Biochemist: The target is a putative bacterial pterin-4-alpha-carbinolamine dehydratase: MRRRILLSGLAVTGLMGATANGANANNGKLNPQQLAQIVPQGWQVIAGKKLSREFKFKDFVQAFGFMTKVGIAAEKLEHHPEWLNIYNSVSIDLTTHDAGGITSLDIELATKINALL

The starting antibody Fv, numbered sequentially along each chain, is: VH: EVQLQESGPSLVKPSQTLSLTCSVTGDSITNEDWSWIRKFPGNKLEYMGYIDYDGSTYYHPSLKSRISITRDTSKNQYYLQLNSVTTEDTATYYCASLKTHVWGAGTTVTVSS VL: DIVLTQSPATLSVTPGDSVSLSCRASQSVANQLHWYQQKSHESPRLLIKYANTLESGIPSRFSGSGSGTDFTLSINSVETEDFGMYFCQQTLSPNVTFGGGTKLEIK

Folding the sequences together gives this model.
């Protein structure tokens, strides 16, 4: 049984005192205070809207292999990156379109990607 | 090497629309996110908004009712439109790449009768 | 909005001096804080990204430190080309903000 608690409730409500309309209206979108505490190492925040990181590899085969591993992790999480590969370079952007920003799913996928290095 | 150049009028009358163009060379605008920033007299910088590589936009809340950022991928250009300007919109306007932090040379726009 | 407060507003020094410029955020921005230099009649130039990462092509006399709310740009042995304006920027929030700047000038 998959646990959906990570998707919204724990990440949004971990800070006491949030109003119901603020937390629920954002569809699990993390605010700057929450982001500041949990942004994974190596990832940049782009105007509060997405996480971004560039990866460089020895050659195309290693870059493509990395993307395959990320694809498996993303499919298991049911949350997928926006990305660009140019030869040995992979740029990955993570955002939750329905929320209009960064959610705990983006943080979780970024963390799983870091573990693949 | 990515280079950005702003172009447009240096003088705009109050209540009119300010329209600026950013011309990008050295990379496709579909490979990056692009922003507009302005510097007021007195050196205060204000981030105005950006357009994503896929054409999605974000605008500063104070400008949201009168700002528009658009692009033309075939010309490798993106644009700023600011409606209903006042003298308080007098500034040097910069275009910049959002992720790589490369700025254009800037263009000074004066809003005056 | 996340307010960035830079101090001092002006710093007068002699070439060869070592200096530190302060940027304080009204709330934590983690390491999502960047430093720019802008000389007269030039566009801003990125010096330091993510609090402490030196941008390629920037002299090693520039360094950044801090995280959360308190950040410092250090210049070891100021050179004559270093005079100008210095701005900090945070990108953590949707409303990206800049500090008011520090002017580095010759004494």
């Amino acid at each position: 049984m998959r646990r959906r608690i990570l998707l919204s409730g724990l990440a949004v409500t971990g800070l006491m005192g949030a109003t119901a309309n603020g937390a629920n209206a954002n569809n699990g979108k993390l605010n700057p205070q929450q982001l500041a505490q949990i942004v994974p190492q190596g990832w940049q925040v782009i105007a509060g809207k997405k996480l971004s990181r560039e990866f460089k590899f020895k050659d195309f085969v290693q870059a493509f292999g990395f993307m395959t591993k990320v694809g498996i992790a993303a499919e298991k999480l049911e949350h997928h990156p926006e990305w660009l590969n140019i030869y040995n370079s992979v740029s990955i952007d993570l955002t939750t379109h329905d929320a209009g920003g960064i959610t705990s799913l983006d943080i979780e996928l970024a963390t799983k990607i870091n573990a693949l290095l | 090497e990515v280079q950005l150049q702003e172009s447009g009028p240096s003088l705009v009358k109050p209540s009119q629309t300010l329209s600026l163009t950013c011309s990008v060379t050295g990379d496709s605008i579909t490979n990056e996110d692009w922003s507009w920033i302005r510097k007021f007299p007195g050196n205060k910088l204000e981030y105005m908004g950006y357009i994503d590589y896929d054409g999605s936009t974000y605008y500063h809340p104070s400008l949201k009712s009168r700002i528009s950022i658009t692009r033309d991928t075939s010309k490798n250009q993106y644009y700023l439109q600011l409606n209903s300007v006042t003298t308080e919109d007098t500034a040097t306007y910069y275009c910049a790449s959002l992720k790589t932090h490369v700025w254009g040379a800037g263009t000074t726009v004066t809003v005056s009768s | 909005d996340i307010v960035l407060t830079q101090s001092p507003a002006t710093l007068s020094v002699t070439p060869g001096d070592s200096v530190s410029l302060s940027c304080r955020a009204s709330q934590s921005v983690a390491n999502q804080l960047h430093w720019y230099q802008q000389k007269s009649h030039e566009s801003p130039r990125l010096l330091i990204k993510y609090a402490n990462t030196l941008e390629s092509g920037i002299p090693s006399r520039f360094s950044g430190s801090g995280s959360g709310t308190d950040f410092t740009l250090s210049i070891n042995s100021v050179e004559t080309e270093d005079f100008g304006m210095y701005f900090c920027q945070q990108t953590l929030s949707p409303n990206v903000t800049f500090g008011g700047g520090t002017k580095l000038e010759i004494k």

Structural biologist: All structures and binding outcomes here are computed predictions, not assay measurements.

Biochemist: The first candidate is VH Y53K + VH K99Y + VL P94Q. Tyr53 in CDR-H2 hydrogen-bonds to target Glu82, Lys99 in CDR-H3 pairs with target Asp93 near Lys50, and Pro94 in CDR-L3 touches target Gly48. Would the edited Fv bind any differently?

Structural biologist: Yes, more strongly by prediction, making it the running best. VH Tyr99 lies against target Ile46 and hydrogen-bonds to Asp93. VH Lys53 takes over the Asp93 salt bridge, though it too sits near target Lys50, and VL Gln94 hydrogen-bonds to target Lys29. The added contacts probably help, but no edit can be credited alone.

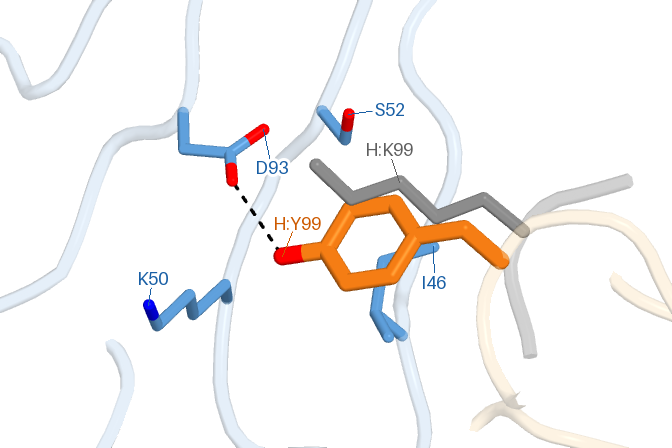
VH K99Y, with the old side chain gray, the new orange, and target Ile46, Lys50, Ser52 and Asp93 blue. Throughout, dashed lines are the polar contacts of just the one model drawn; the discussion ignores those that don't recur across predictions.

Biochemist: VH Y99I + VL L92F + VL Q94W replaces two of those new residues and CDR-L3's Leu92, which rests against target Pro32, Leu35 and Ala36. Does this variant hold on more tightly?

Structural biologist: Seemingly not; its predicted grip loosens greatly. No reliable bound arrangement emerges, so contacts cannot explain why.

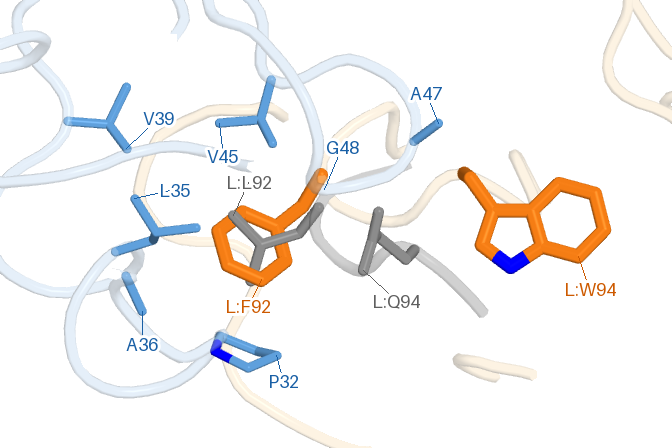
VL L92F + VL Q94W near target Pro32, Leu35, Ala36 and Gly48.

Biochemist: VH Y99F removes the hydroxyl bonded to target Asp93. How would that change the interaction?

Structural biologist: It would weaken it sharply in the model. The ring still meets target Ile46 but loses Asp93, and VH Lys53 switches from Asp93 to target Glu82. That suggests the hydroxyl's bond to the carboxylate matters greatly.

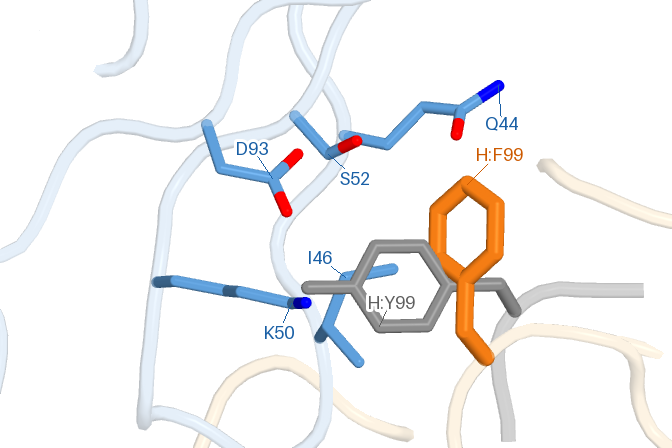
VH Y99F near target Ile46, Lys50 and Asp93.

Biochemist: VH Y99N + VL Y50Q + VL L92H changes the same tyrosine and leucine, plus CDR-L2's Tyr50, which hydrogen-bonds to target Gln44. Is this a better or a worse binder?

Structural biologist: A far worse one, as predicted. Its placement is too uncertain to read contacts, though swapping large packing surfaces for polar groups is a plausible cause.

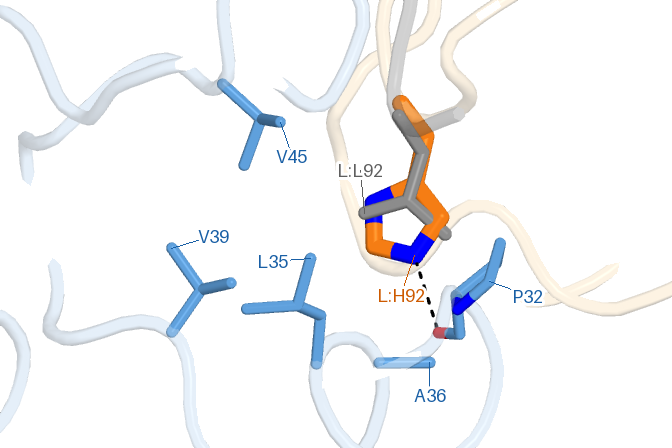
VL L92H near target Pro32, Leu35 and Ala36.

Biochemist: VH E32D shortens a CDR-H1 residue with no lasting target contact. Does that hurt or help?

Structural biologist: Neither, in the prediction, so it is not kept. VL Gln94 gains a hydrogen bond to the target's Gly100 backbone, but VH Asp32 stays unengaged, probably explaining the indifference.

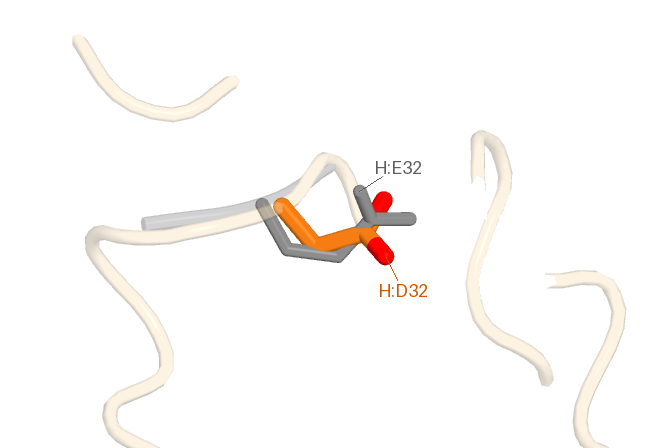
VH E32D, with no target residue close enough to draw.

Biochemist: VH L98W enlarges a CDR-H3 residue lying against target Ile46 and Ala47. Is binding up, down or flat?

Structural biologist: Predicted binding is far down. Tryptophan touches the same pair, but neighbouring VH Tyr99 leaves target Asp93 and bonds to Lys50, while VL Ala30 loses target Ala36. The bulk seems to disturb the tyrosine's anchoring.

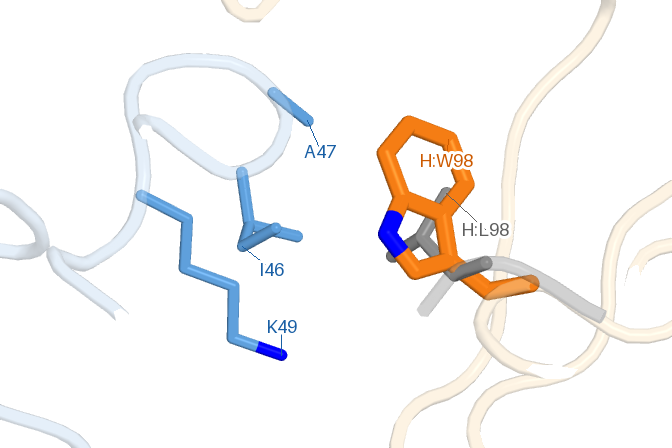
VH L98W near target Ile46, Ala47 and Lys49.

Biochemist: Would VH H101F, at a CDR-H3 position with no consistent target contact, bind differently from the running best?

Structural biologist: No, essentially no differently as modelled. Phenylalanine finds no partner either, and histidine stays.

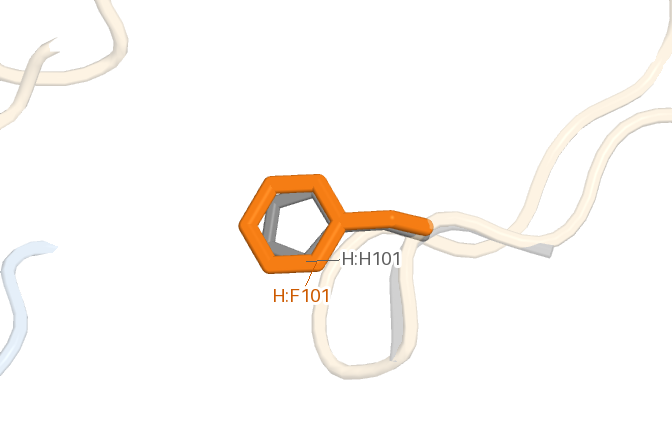
VH H101F, with no target residue near enough to show.

Biochemist: VH Y99K + VL Y50F + VL L92V alters the residues facing target Asp93, Gln44 and the Pro32 helix, respectively. Does it hold on more tightly?

Structural biologist: Seemingly not; the modelled grip loosens. VH Lys99 pairs with target Asp93 but loses Ile46, VL Phe50 loses the hydrogen bond to target Gln44, and VL Val92 falls short of target Ala36. Lost packing may outweigh the added salt bridges.

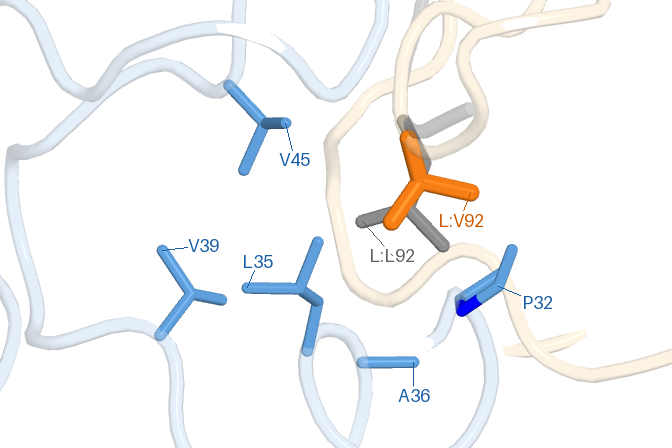
VL L92V near target Pro32, Leu35 and Ala36.

Biochemist: How would VL Y50T, replacing the tyrosine bonded to target Gln44, change the interaction?

Structural biologist: It is predicted to strengthen it, and the edit joins the running best. Threonine touches target Gln44 without the hydrogen bond, so that bond appears dispensable. The contacts do not explain the gain.

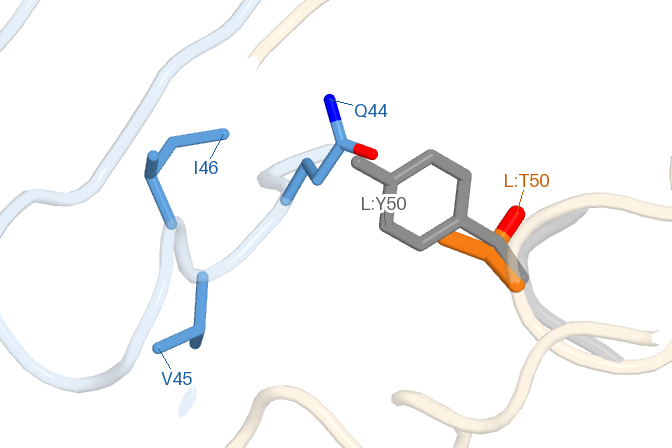
VL Y50T near target Gln44, Val45 and Ile46.

Biochemist: VH K53Y + VL L92V + VL Q94P reverts the partners of target Asp93 and Lys29 and shortens the helix-facing leucine. A better binder or a worse one?

Structural biologist: Far worse, by prediction, and the Fv shifts on the target. VH Tyr53 bonds to target Glu82, VL Val92 keeps only target Pro32, and VL Pro94 offers no bond to target Lys29. Any of these changes could contribute.

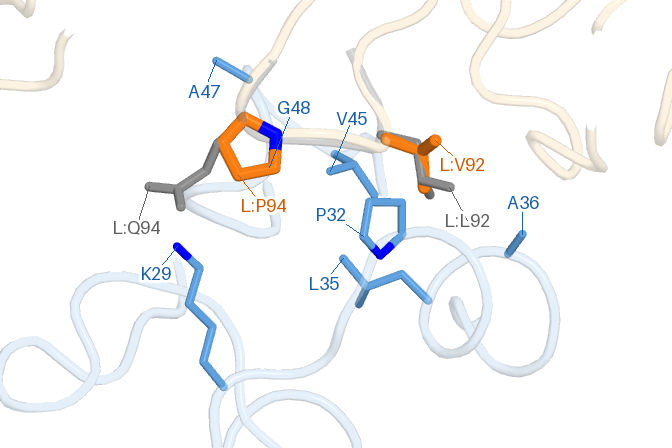
VL L92V + VL Q94P near target Lys29, Pro32 and Gly48, with the old binder overlaid on the new pose.

Biochemist: VH Y50W enlarges the CDR-H2 ring against target Ala47 and Lys49. Does it hurt or help?

Structural biologist: Neither, as computed, so it is set aside. Tryptophan keeps target Lys49 but loses Ala47, and VH Lys53 trades target Asp93 for Glu82. With packing gained and lost elsewhere, the changes apparently balance.

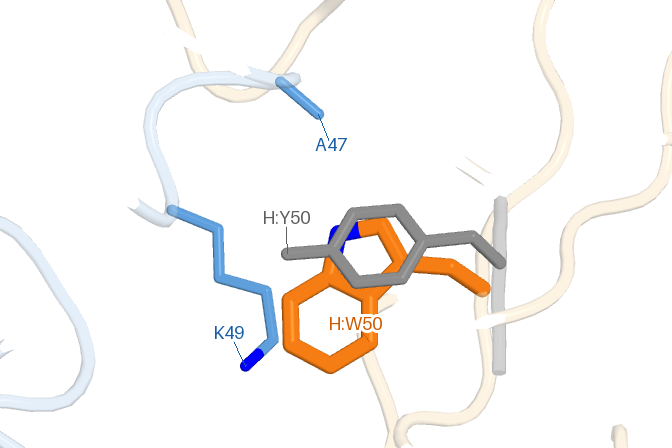
VH Y50W near target Ala47 and Lys49.

Biochemist: Take VH H101F + VL V29L + VL Q94F. VH His101 now hydrogen-bonds to target Gln44, CDR-L1's Val29 grazes target Ala36, and VL Gln94 bonds to target Lys29. Up, down or flat?

Structural biologist: Down, in the prediction. Both phenylalanines touch the old partners without hydrogen bonds, and VL Leu29 remains peripheral. Nonpolar contact may be a poor substitute at these polar sites, though the edits are not separated.

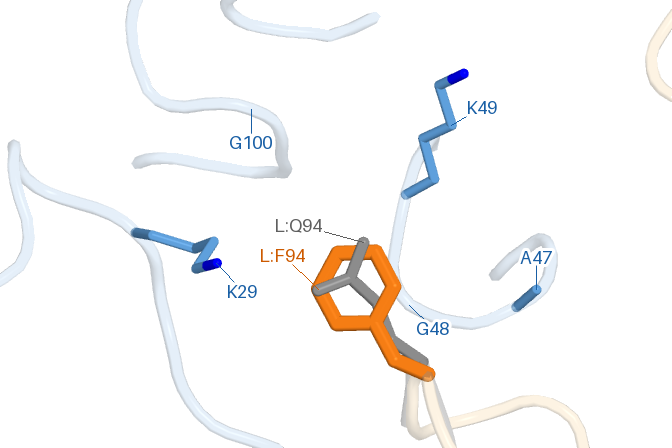
VL Q94F near target Lys29, Gly48 and Lys49.

Biochemist: In VH S56I + VH L98H + VL S93E, the old CDR-H2 serine brushes target Lys49, the leucine meets target Ile46, and the CDR-L3 serine meets target Pro32. Would this candidate bind any differently?

Structural biologist: Yes, more weakly as modelled. VH Ile56 makes no lasting contact, while the other two keep their partners. Placing polar histidine and charged glutamate against nonpolar side chains may be the cost.

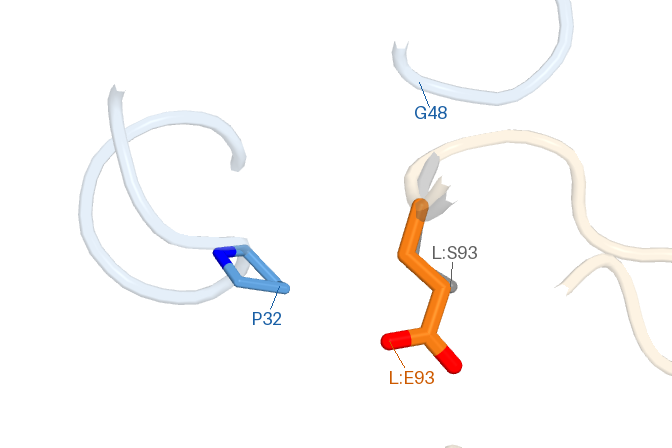
VL S93E near target Pro32 and Gly48.

Biochemist: VH Y50D replaces the ring against target Ala47 and Lys49 with a small acid. Does it hold on more tightly?

Structural biologist: Seemingly yes, by prediction, and it becomes the running best. VH Asp50 forms a salt bridge with target Lys49. An opposite charge probably suits this lysine better than either aromatic ring does.

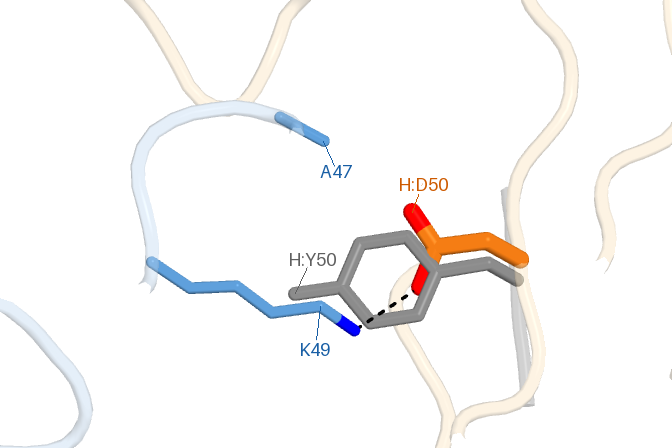
VH Y50D near target Ala47 and Lys49.

Biochemist: How would VL S93Y, at the serine touching target Pro32, change the interaction?

Structural biologist: It is expected to weaken it. Tyrosine keeps that contact and VL Gln27 gains a bond to target Gln33, but VL Leu92 loses target Pro32 and VL Gln94 loses its bond to target Lys29. The larger residue may unsettle its neighbours.

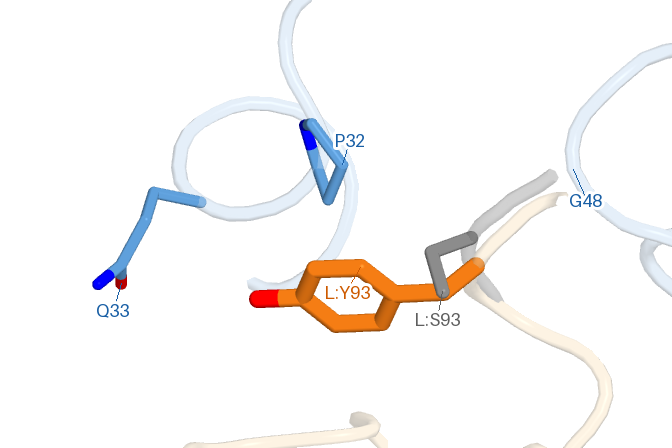
VL S93Y near target Pro32, Gln33 and Gly48.

Biochemist: Consider VH D33Y + VL S28A + VL L92F. CDR-H1's Asp33 pairs with target Lys50, CDR-L1's Ser28 skims target Ala36, and VL Leu92 sits on the target helix. Better or worse?

Structural biologist: A worse binder, in the model. VH Tyr33 gives up the salt bridge and bonds to target Asp93, which VH Tyr99 loses. VL Phe92 keeps the helix contacts and VL Ala28 stays marginal, so the VH edit is a plausible but unproven cause.

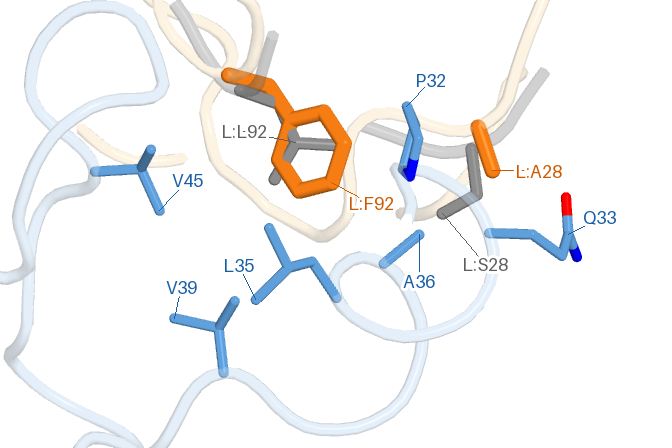
VL L92F + VL S28A near target Pro32, Leu35 and Ala36.

Biochemist: Does VL S28N, at that serine skimming target Ala36, hurt or help?

Structural biologist: Neither, by prediction, and serine stays. Asparagine sits more fully against target Ala36, but this edge contact seems to add little.

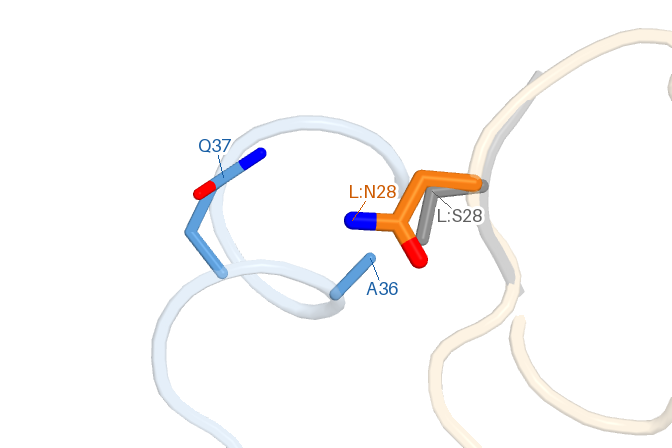
VL S28N near target Ala36 and Gln37.

Biochemist: VL S93M puts a flexible nonpolar chain where serine meets target Pro32. Up, down or flat?

Structural biologist: Computed binding is down. The contacts are unchanged and give no explanation, though together with the tyrosine result this suggests a preference for something small.

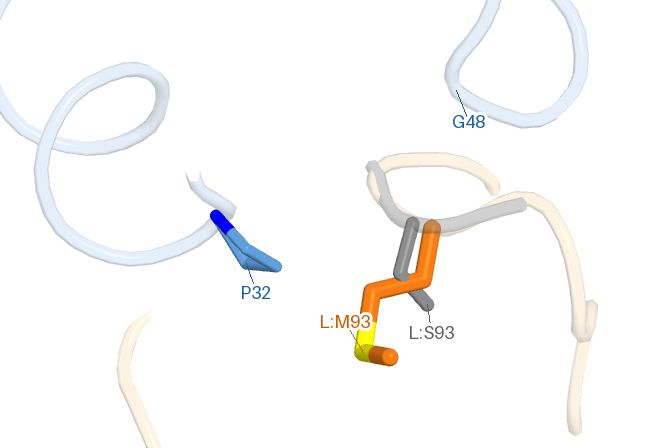
VL S93M near target Pro32 and Gly48.

Biochemist: Which design is best overall?

Structural biologist: The one carrying VH Y50D + VH Y53K + VH K99Y + VL Y50T + VL P94Q. It is predicted to bind far better than the start, with a confidently modelled interface.

Its sequence is: VH: EVQLQESGPSLVKPSQTLSLTCSVTGDSITNEDWSWIRKFPGNKLEYMGDIDKDGSTYYHPSLKSRISITRDTSKNQYYLQLNSVTTEDTATYYCASLYTHVWGAGTTVTVSS VL: DIVLTQSPATLSVTPGDSVSLSCRASQSVANQLHWYQQKSHESPRLLIKTANTLESGIPSRFSGSGSGTDFTLSINSVETEDFGMYFCQQTLSQNVTFGGGTKLEIK

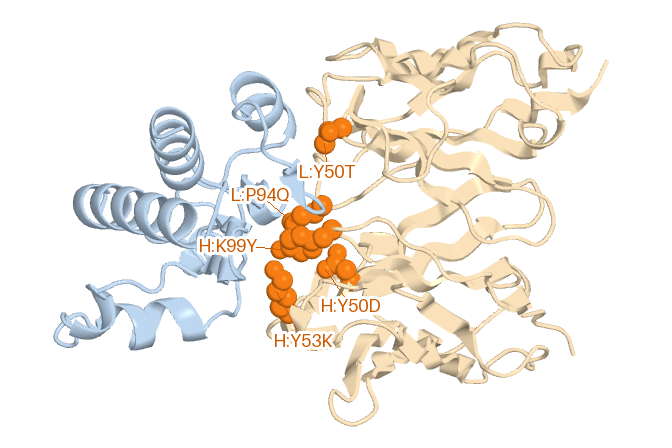
The final complex, with the target pale blue, the binder pale orange and side chains that differ from the start as orange spheres.

Biochemist: What does this target want from a binder?

Structural biologist: The predictions favor tyrosine at VH 99, with its ring on target Ile46 and its hydroxyl at Asp93, and leucine beside it at VH 98. They favor acids at VH 33 and 50, facing target Lys50 and Lys49, while VH Lys53 meets a target acid.

In VL, they favor threonine over tyrosine at 50 and a small residue at 93. Leucine at 92 against the target helix and glutamine at 94 toward target Lys29 also look useful, though that evidence, like that for VH 33 and 53, comes from combined edits. Unedited VL Gln32 and Thr91 hydrogen-bond to the target backbone between Trp43 and Gly48.

The predictions disfavor removing the VH Tyr99 hydroxyl, adding nearby bulk that draws it from target Asp93, and enlarging VL Ser93.